Client: What is the target, and where does the binder sit on it?

Consultant: It is an Ig-like domain-containing protein from Bacteroidales, possibly just one domain of it. The site combines an exposed strand edge with a neighbouring helix and nearby loops.

Client: Here is the target sequence: MNSASYIKLWNSGTSVNDEVQTFDLLSYEYKLEKPASVNGQVTGQTQGGNVVCMISGFPASTLLKWMFDGYLLKDAEIFDSLTGTRINVKEAKCSDFKIQVNKRKNQVIFHLSAMVLDFGDSCFSRP

And here is the starting design, a 90-residue minibinder: DPDYKRVTIEFELTEGGKPIVAYIVEFEIDEDGPVKVYLRRRFYRRRDDDDEEEEEEEYEEFEIKLSEDELVEFALRILRRFRRLLRRLD

Folding the sequences together gives this model.
Amino acid sequence: MNSASYIKLWNSGTSVNDEVQTFDLLSYEYKLEKPASVNGQVTGQTQGGNVVCMISGFPASTLLKWMFDGYLLKDAEIFDSLTGTRINVKEAKCSDFKIQVNKRKNQVIFHLSAMVLDFGDSCFSRP
Amino acid sequence: DPDYKRVTIEFELTEGGKPIVAYIVEFEIDEDGPVKVYLRRRFYRRRDDDDEEEEEEEYEEFEIKLSEDELVEFALRILRRFRRLLRRLD
Repeated sequence: MNSASYIKLWNSGTSVNDEVQTFDLLSYEYKLEKPASVNGQVTGQTQGGNVVCMISGFPASTLLKWMFDGYLLKDAEIFDSLTGTRINVKEAKCSDFKIQVNKRKNQVIFHLSAMVLDFGDSCFSRP
Repeated sequence: DPDYKRVTIEFELTEGGKPIVAYIVEFEIDEDGPVKVYLRRRFYRRRDDDDEEEEEEEYEEFEIKLSEDELVEFALRILRRFRRLLRRLD
């Protein structure tokens, strides 16, 4: 693998690839949340997939709109060129968005809460 | 219920590769309320003891009522201002 790591984002529910945004992915980290269960009663289902992404560059207005819009969901494809891992993300909302600017870097860190994380061999979904 | 959303824009001045001061604009978005805006200035000063912890000295907060499109434009305006400032400090 010699291509850079990336994240591609597009609006959920789009059946056509009419607007896909691709960003250089500097790093990512994900957490799968364990089910909430109390006294044999299920209080909720398996918590969904949370991903923290770090990208380089200046954020496009559509990323800021995703953060400020309470209802906008996006799908994503994460590709890790170091491992060849591909993660497909479905119906994600963004809950935290940080832009850091200094002389050496311009980067964005954002948190995804996704309905589905698909790792090819396994699939994690939220109720 | 914290279906809150947070947008943080941090402009950081460095000297010798180390941060010395950061200007932070933070938006907290409530579900159906006004957006809270925090303006912070964070100093990274080390005493002789070198605690390495940042020391936050001042902040201001206020509320605004802007549409989502207006918030995006406001945030972009802040980013452009920070980038211009960086070029001047070159």

How do they meet?

Consultant: The binder's first strand pairs with the target strand from S95 to V101. Its helix lies against the target's F58, S61, L64, K65 and F68. All structures and effects here are computed predictions, plausible but untested by experiment.

Client: Each trial is compared with the best design so far, the parent sequence. What does I9V do in the binder's first strand?

Consultant: It is predicted to bind more weakly, so it is dropped. I9 only grazes the target's I99, and with valine no reliable pose emerges. Perhaps the missing carbon helps support the strand, but the contacts cannot establish that.

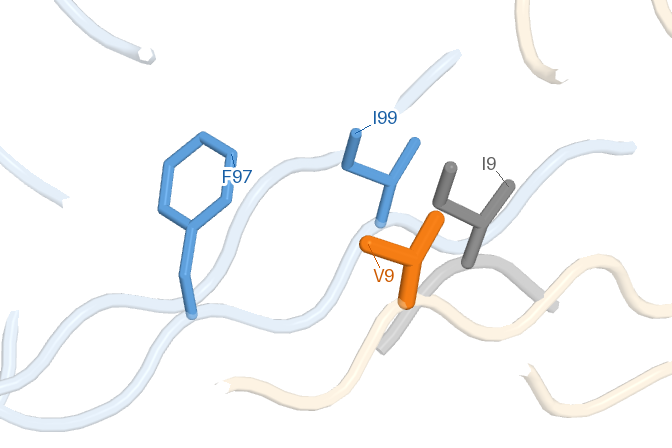
I9V near the target's F97 and I99, with the old side chain gray, the new one orange and target residues blue. Each close-up shows one of several predicted models, with close polar atoms joined by dashes; a bond that most other predictions lack is treated as absent in the text.

Client: What about E68P, in the binder's helix?

Consultant: This is predicted to bind more tightly and becomes the parent sequence. Both side chains rest against the target's F68 and D69, but glutamate puts a negative charge beside that aspartate. Proline probably helps by removing the repulsion while keeping the contact, even though the binder's K5 loses a hydrogen bond to the target's M67 backbone.

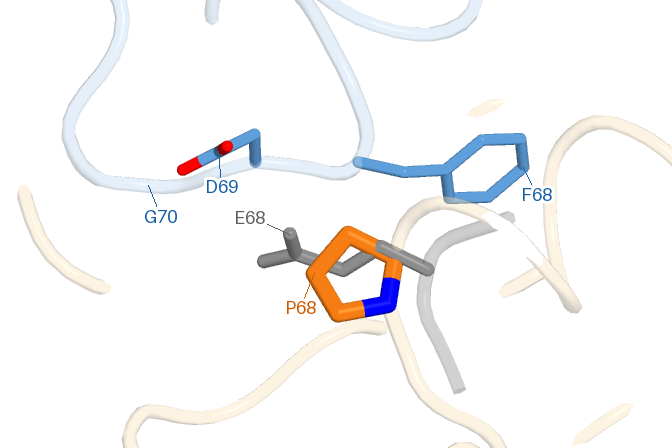
E68P beside the target's F68, D69 and G70.

Client: And D90N, at the binder's C-terminus?

Consultant: Predicted binding is about the same, and the parent sequence stays. Aspartate forms a salt bridge with the target's K103, whereas neutral asparagine simply touches it. That charge pair seems to add little.

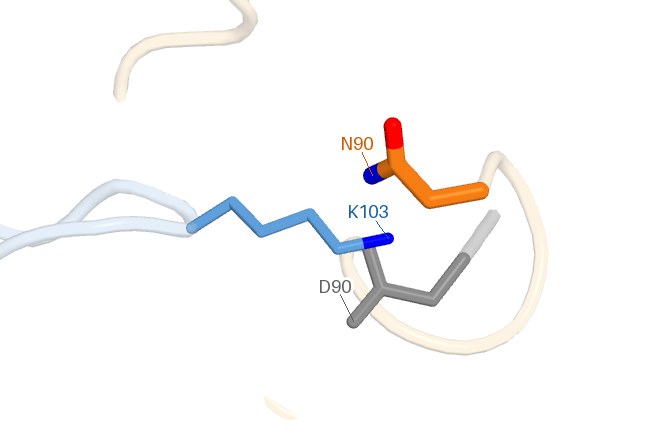
D90N by the target's K103, with the old binder overlaid on the new pose.

Client: What happens with R87E, late in the helix?

Consultant: There is no real change in predicted binding, so it is not kept. Neither side chain has a lasting contact with the target, which may be why reversing the charge matters so little.

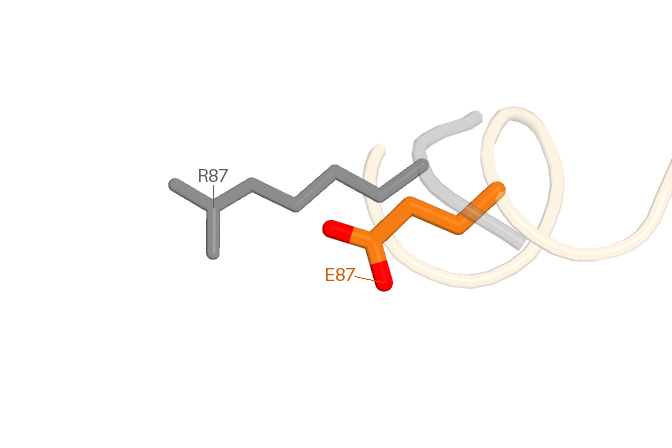
R87E, with no target residue near enough to draw.

Client: How does V7G+A75T fare, in the first strand and the helix?

Consultant: It is predicted to bind about as tightly as the parent sequence, which stands. V7 nestles against the target's M67, F68 and F97, while glycine only brushes D96 and F97. Threonine keeps alanine's contact with the target's F68 and also reaches L64. A loss and a gain may cancel, but this pair cannot show that.

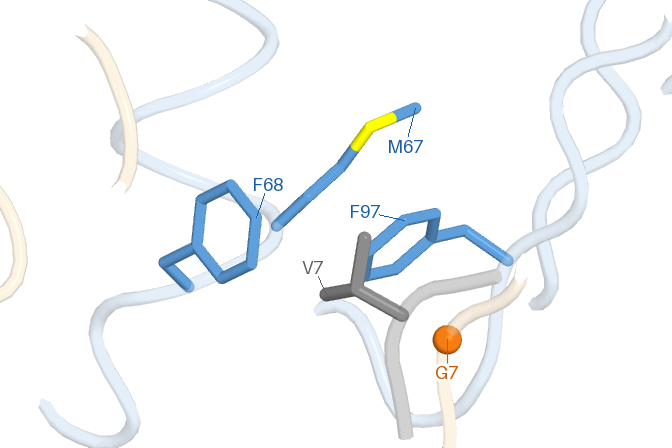
V7G with the target's M67, F68 and F97.

Client: And V7P alone?

Consultant: Predicted binding again holds level, and valine stays. Of valine's partners on the target, proline keeps only F97, and the binder's R6 loses its backbone hydrogen bonds to the target's S95 and F97. Proline suits strands poorly, so this end of the pairing appears forgiving.

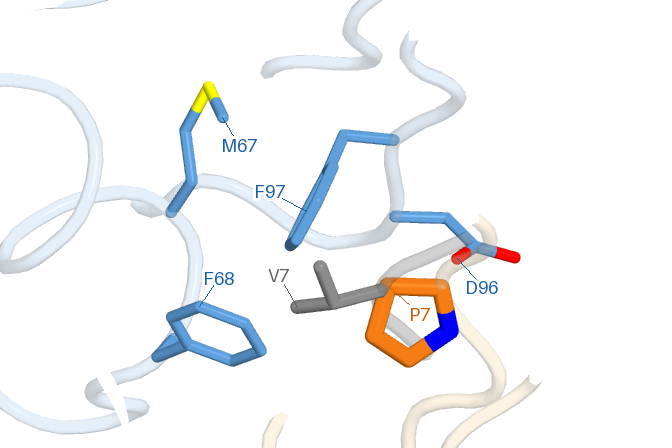
V7P among the target's M67, F68, D96 and F97.

Client: What does L76A do, midway along the helix?

Consultant: The design is predicted to bind more weakly and is set aside. Leucine lies against the target's S61 and L64, whereas alanine hardly reaches L64. The shorter side chain probably leaves a gap between the helices.

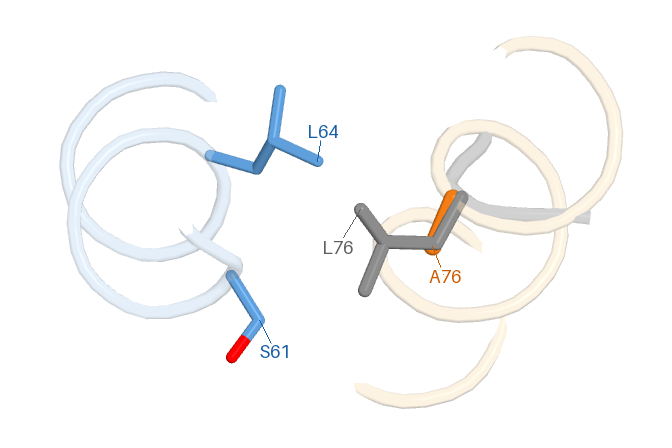
L76A facing the target's S61 and L64.

Client: What about I9Y+L86I, in the strand and the helix?

Consultant: Predicted binding is essentially unchanged, so neither is adopted. Tyrosine contacts the target's I99, as I9 does in the parent sequence. At binder position 86, isoleucine keeps the target's N102 but loses V101. Given the valine result, position 9 may tolerate extra bulk better than trimming.

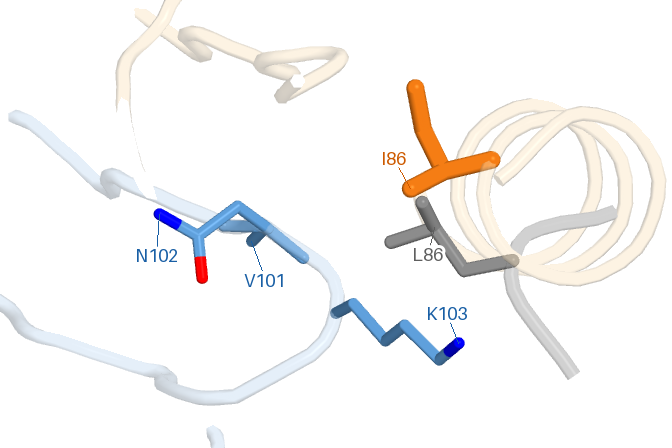
L86I near the target's V101, N102 and K103.

Client: And P68R+L71S, both in the helix?

Consultant: Together they are predicted to bind more weakly and are discarded. Both new residues still touch the target's F68, but arginine loses proline's contact with the target's D69. The salt bridge from binder D69 to target K65 also disappears. Small, polar serine may cover an aromatic ring poorly, though either replacement could be responsible.

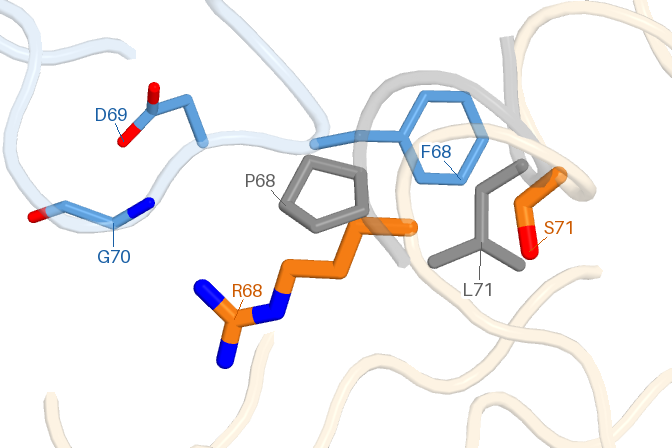
P68R+L71S around the target's F68, D69 and G70.

Client: How about T14E+L89W, in the first strand and at the helix's end?

Consultant: This pair is predicted to bind more tightly, and both enter the parent sequence. T14 only skims the target's K103, whereas glutamate rests on N102, hydrogen-bonds to it and forms a salt bridge with R104. Tryptophan, like the leucine before it, scarcely meets the target's K103. An acid beside this basic loop is a plausible explanation, but neither replacement is tested alone.

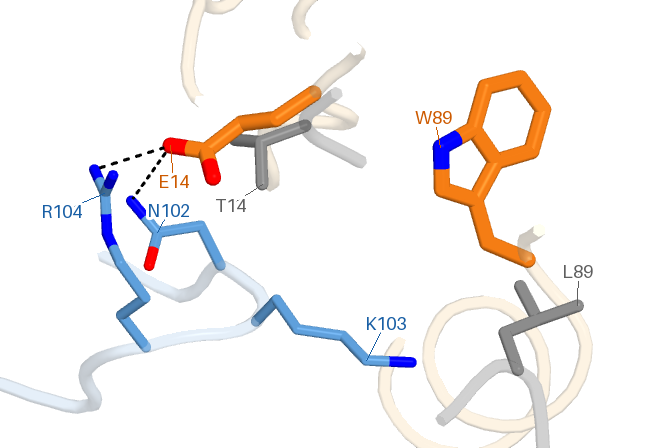
T14E+L89W near the target's N102, K103 and R104.

Client: What of P2N+E31D, both in binder loops?

Consultant: Predicted binding hardly moves, and the parent sequence is retained. Asparagine gives up proline's contact with the target's S95, and neither acid at binder position 31 engages the target consistently. Both positions look peripheral.

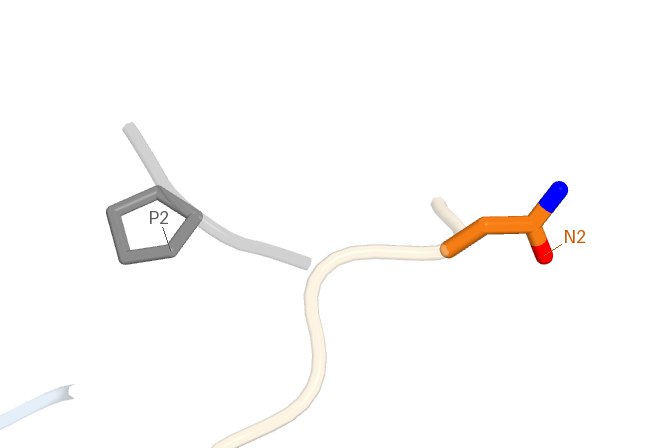
P2N with the old binder overlaid on the new pose and no target residue close enough to show.

Client: And R6K+L71F, in the strand and the helix?

Consultant: Weaker binding is predicted, so both are dropped. Lysine preserves arginine's backbone hydrogen bonds to the target's S95 and F97. Phenylalanine touches the target's L64 as well as F68, but the binder's V7 and F27 lose F68. The larger ring may disturb the cluster around that residue, although lysine's share is unknown.

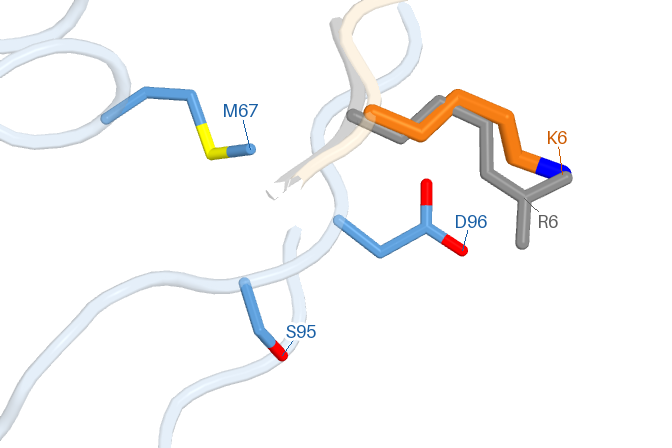
R6K near the target's M67, S95 and D96.

Client: What does L71K+L86I do within the helix?

Consultant: It is predicted to bind far more weakly and is rejected. Lysine still touches the target's F68, and isoleucine keeps N102 and K103. However, the binder's K5 loses hydrogen bonds to the target's W66 and D69 backbone, and binder R6 loses its bond to S95. L86I was tolerated alongside I9Y, so suspicion falls on L71K, which puts a charge into a hydrophobic cluster.

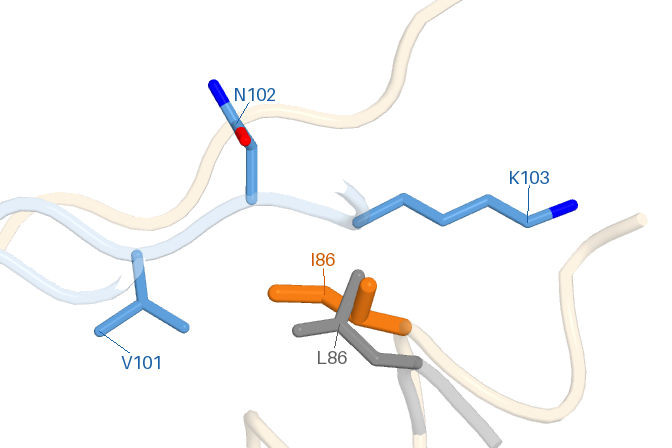
L86I beside the target's V101, N102 and K103.

Client: What about E10L+L86M, in the strand and the helix?

Consultant: Predicted binding is comparable, and neither is carried forward. Leucine gives up the salt bridge to the target's K98 but lies against K98 and Q100, keeping the backbone hydrogen bonds to I99 and V101. Methionine trades the target's K103 for V101 while retaining N102. At binder position 10, backbone pairing may matter more than charge.

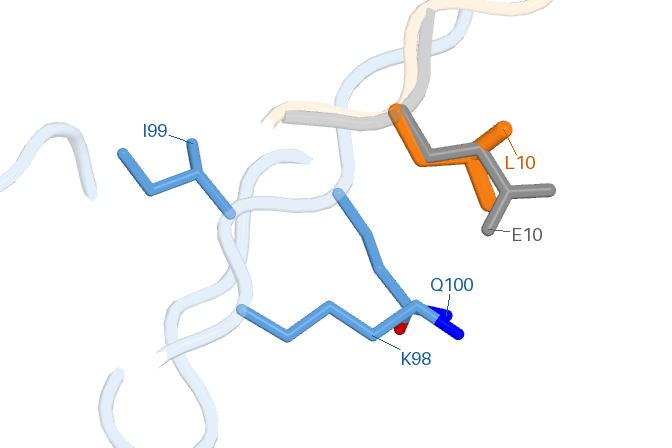
E10L across from the target's K98, I99 and Q100.

Client: And K5R+F11L, both in the first strand?

Consultant: Tighter binding is predicted, making this the new parent sequence. Lysine touches the target's M67 and hydrogen-bonds to the backbone of W66 and D69, whereas arginine bonds to the backbone of M67. Leucine touches the target's V101, as phenylalanine does, and binder E14 loses its contacts with N102. These shifts do not clearly explain the gain or credit either replacement.

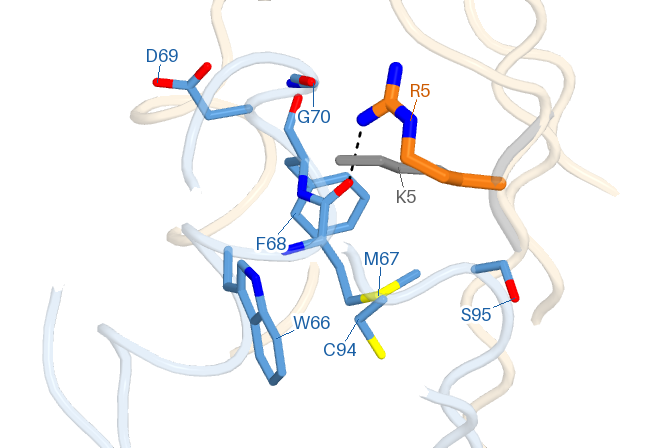
K5R by the target's W66, M67, F68, D69, G70, C94 and S95.

Client: How does R5F+D90Y do, near the binder's two ends?

Consultant: It is predicted to bind more weakly, so the parent sequence remains. Phenylalanine touches the target's M67 and S95 but cannot make arginine's hydrogen bond. Tyrosine keeps contact with the target's K103 without the salt bridge. Since D90N lost that bridge with little effect, R5F is the likelier cause, though tyrosine's bulk could contribute.

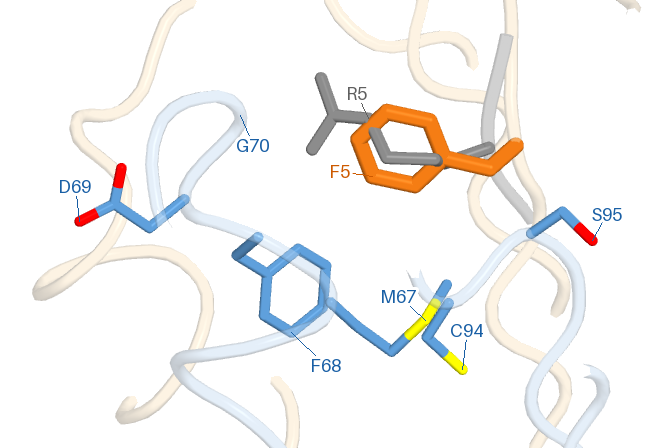
R5F near the target's M67, F68, D69, G70, C94 and S95.

Client: Which design is best overall?

Consultant: The one carrying K5R+F11L+T14E+E68P+L89W. It is predicted to bind far more tightly than the starting design, with a confidently modelled interface.

Its sequence is: DPDYRRVTIELELEEGGKPIVAYIVEFEIDEDGPVKVYLRRRFYRRRDDDDEEEEEEEYEEFEIKLSPDELVEFALRILRRFRRLLRRWD

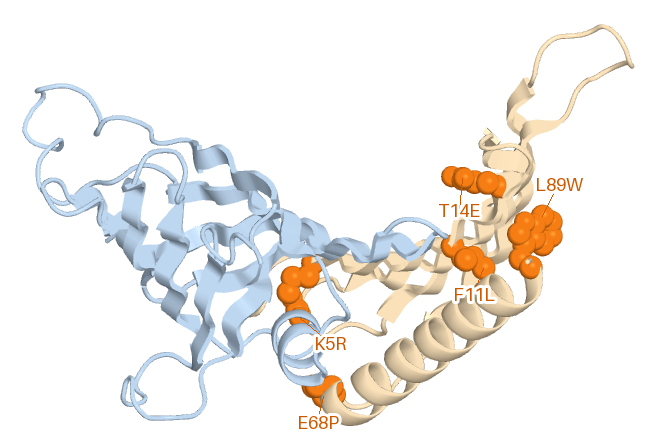
The final complex, with the target pale blue, the binder pale orange and side chains that differ from the start as orange spheres.

Client: So what does this target want from a binder?

Consultant: The predictions favor a strand paired with the target's S95 to V101 through the backbone of binder residues 6, 8, 10 and 12. They also favor hydrophobic cover for the target's F58, L64, F68 and I99, supplied by binder residues including F27, I29, L71, V72, L76 and L79. Leucine looks preferable at 71 and 76, as does a side chain at least as large as isoleucine at 9.

At the rim, they favor proline at binder position 68, beside the target's D69, and a hydrogen-bond donor such as arginine at 5. E14 with W89, and L11 with R5, are supported only as pairs. Binder positions 7, 10, 86, 87 and 90 appear more tolerant.

The predictions argue against an acid facing the target's D69, against shrinking the binder's I9 or L76, and against disturbing its L71, where polar, aromatic and charged replacements each appear in designs expected to bind more weakly.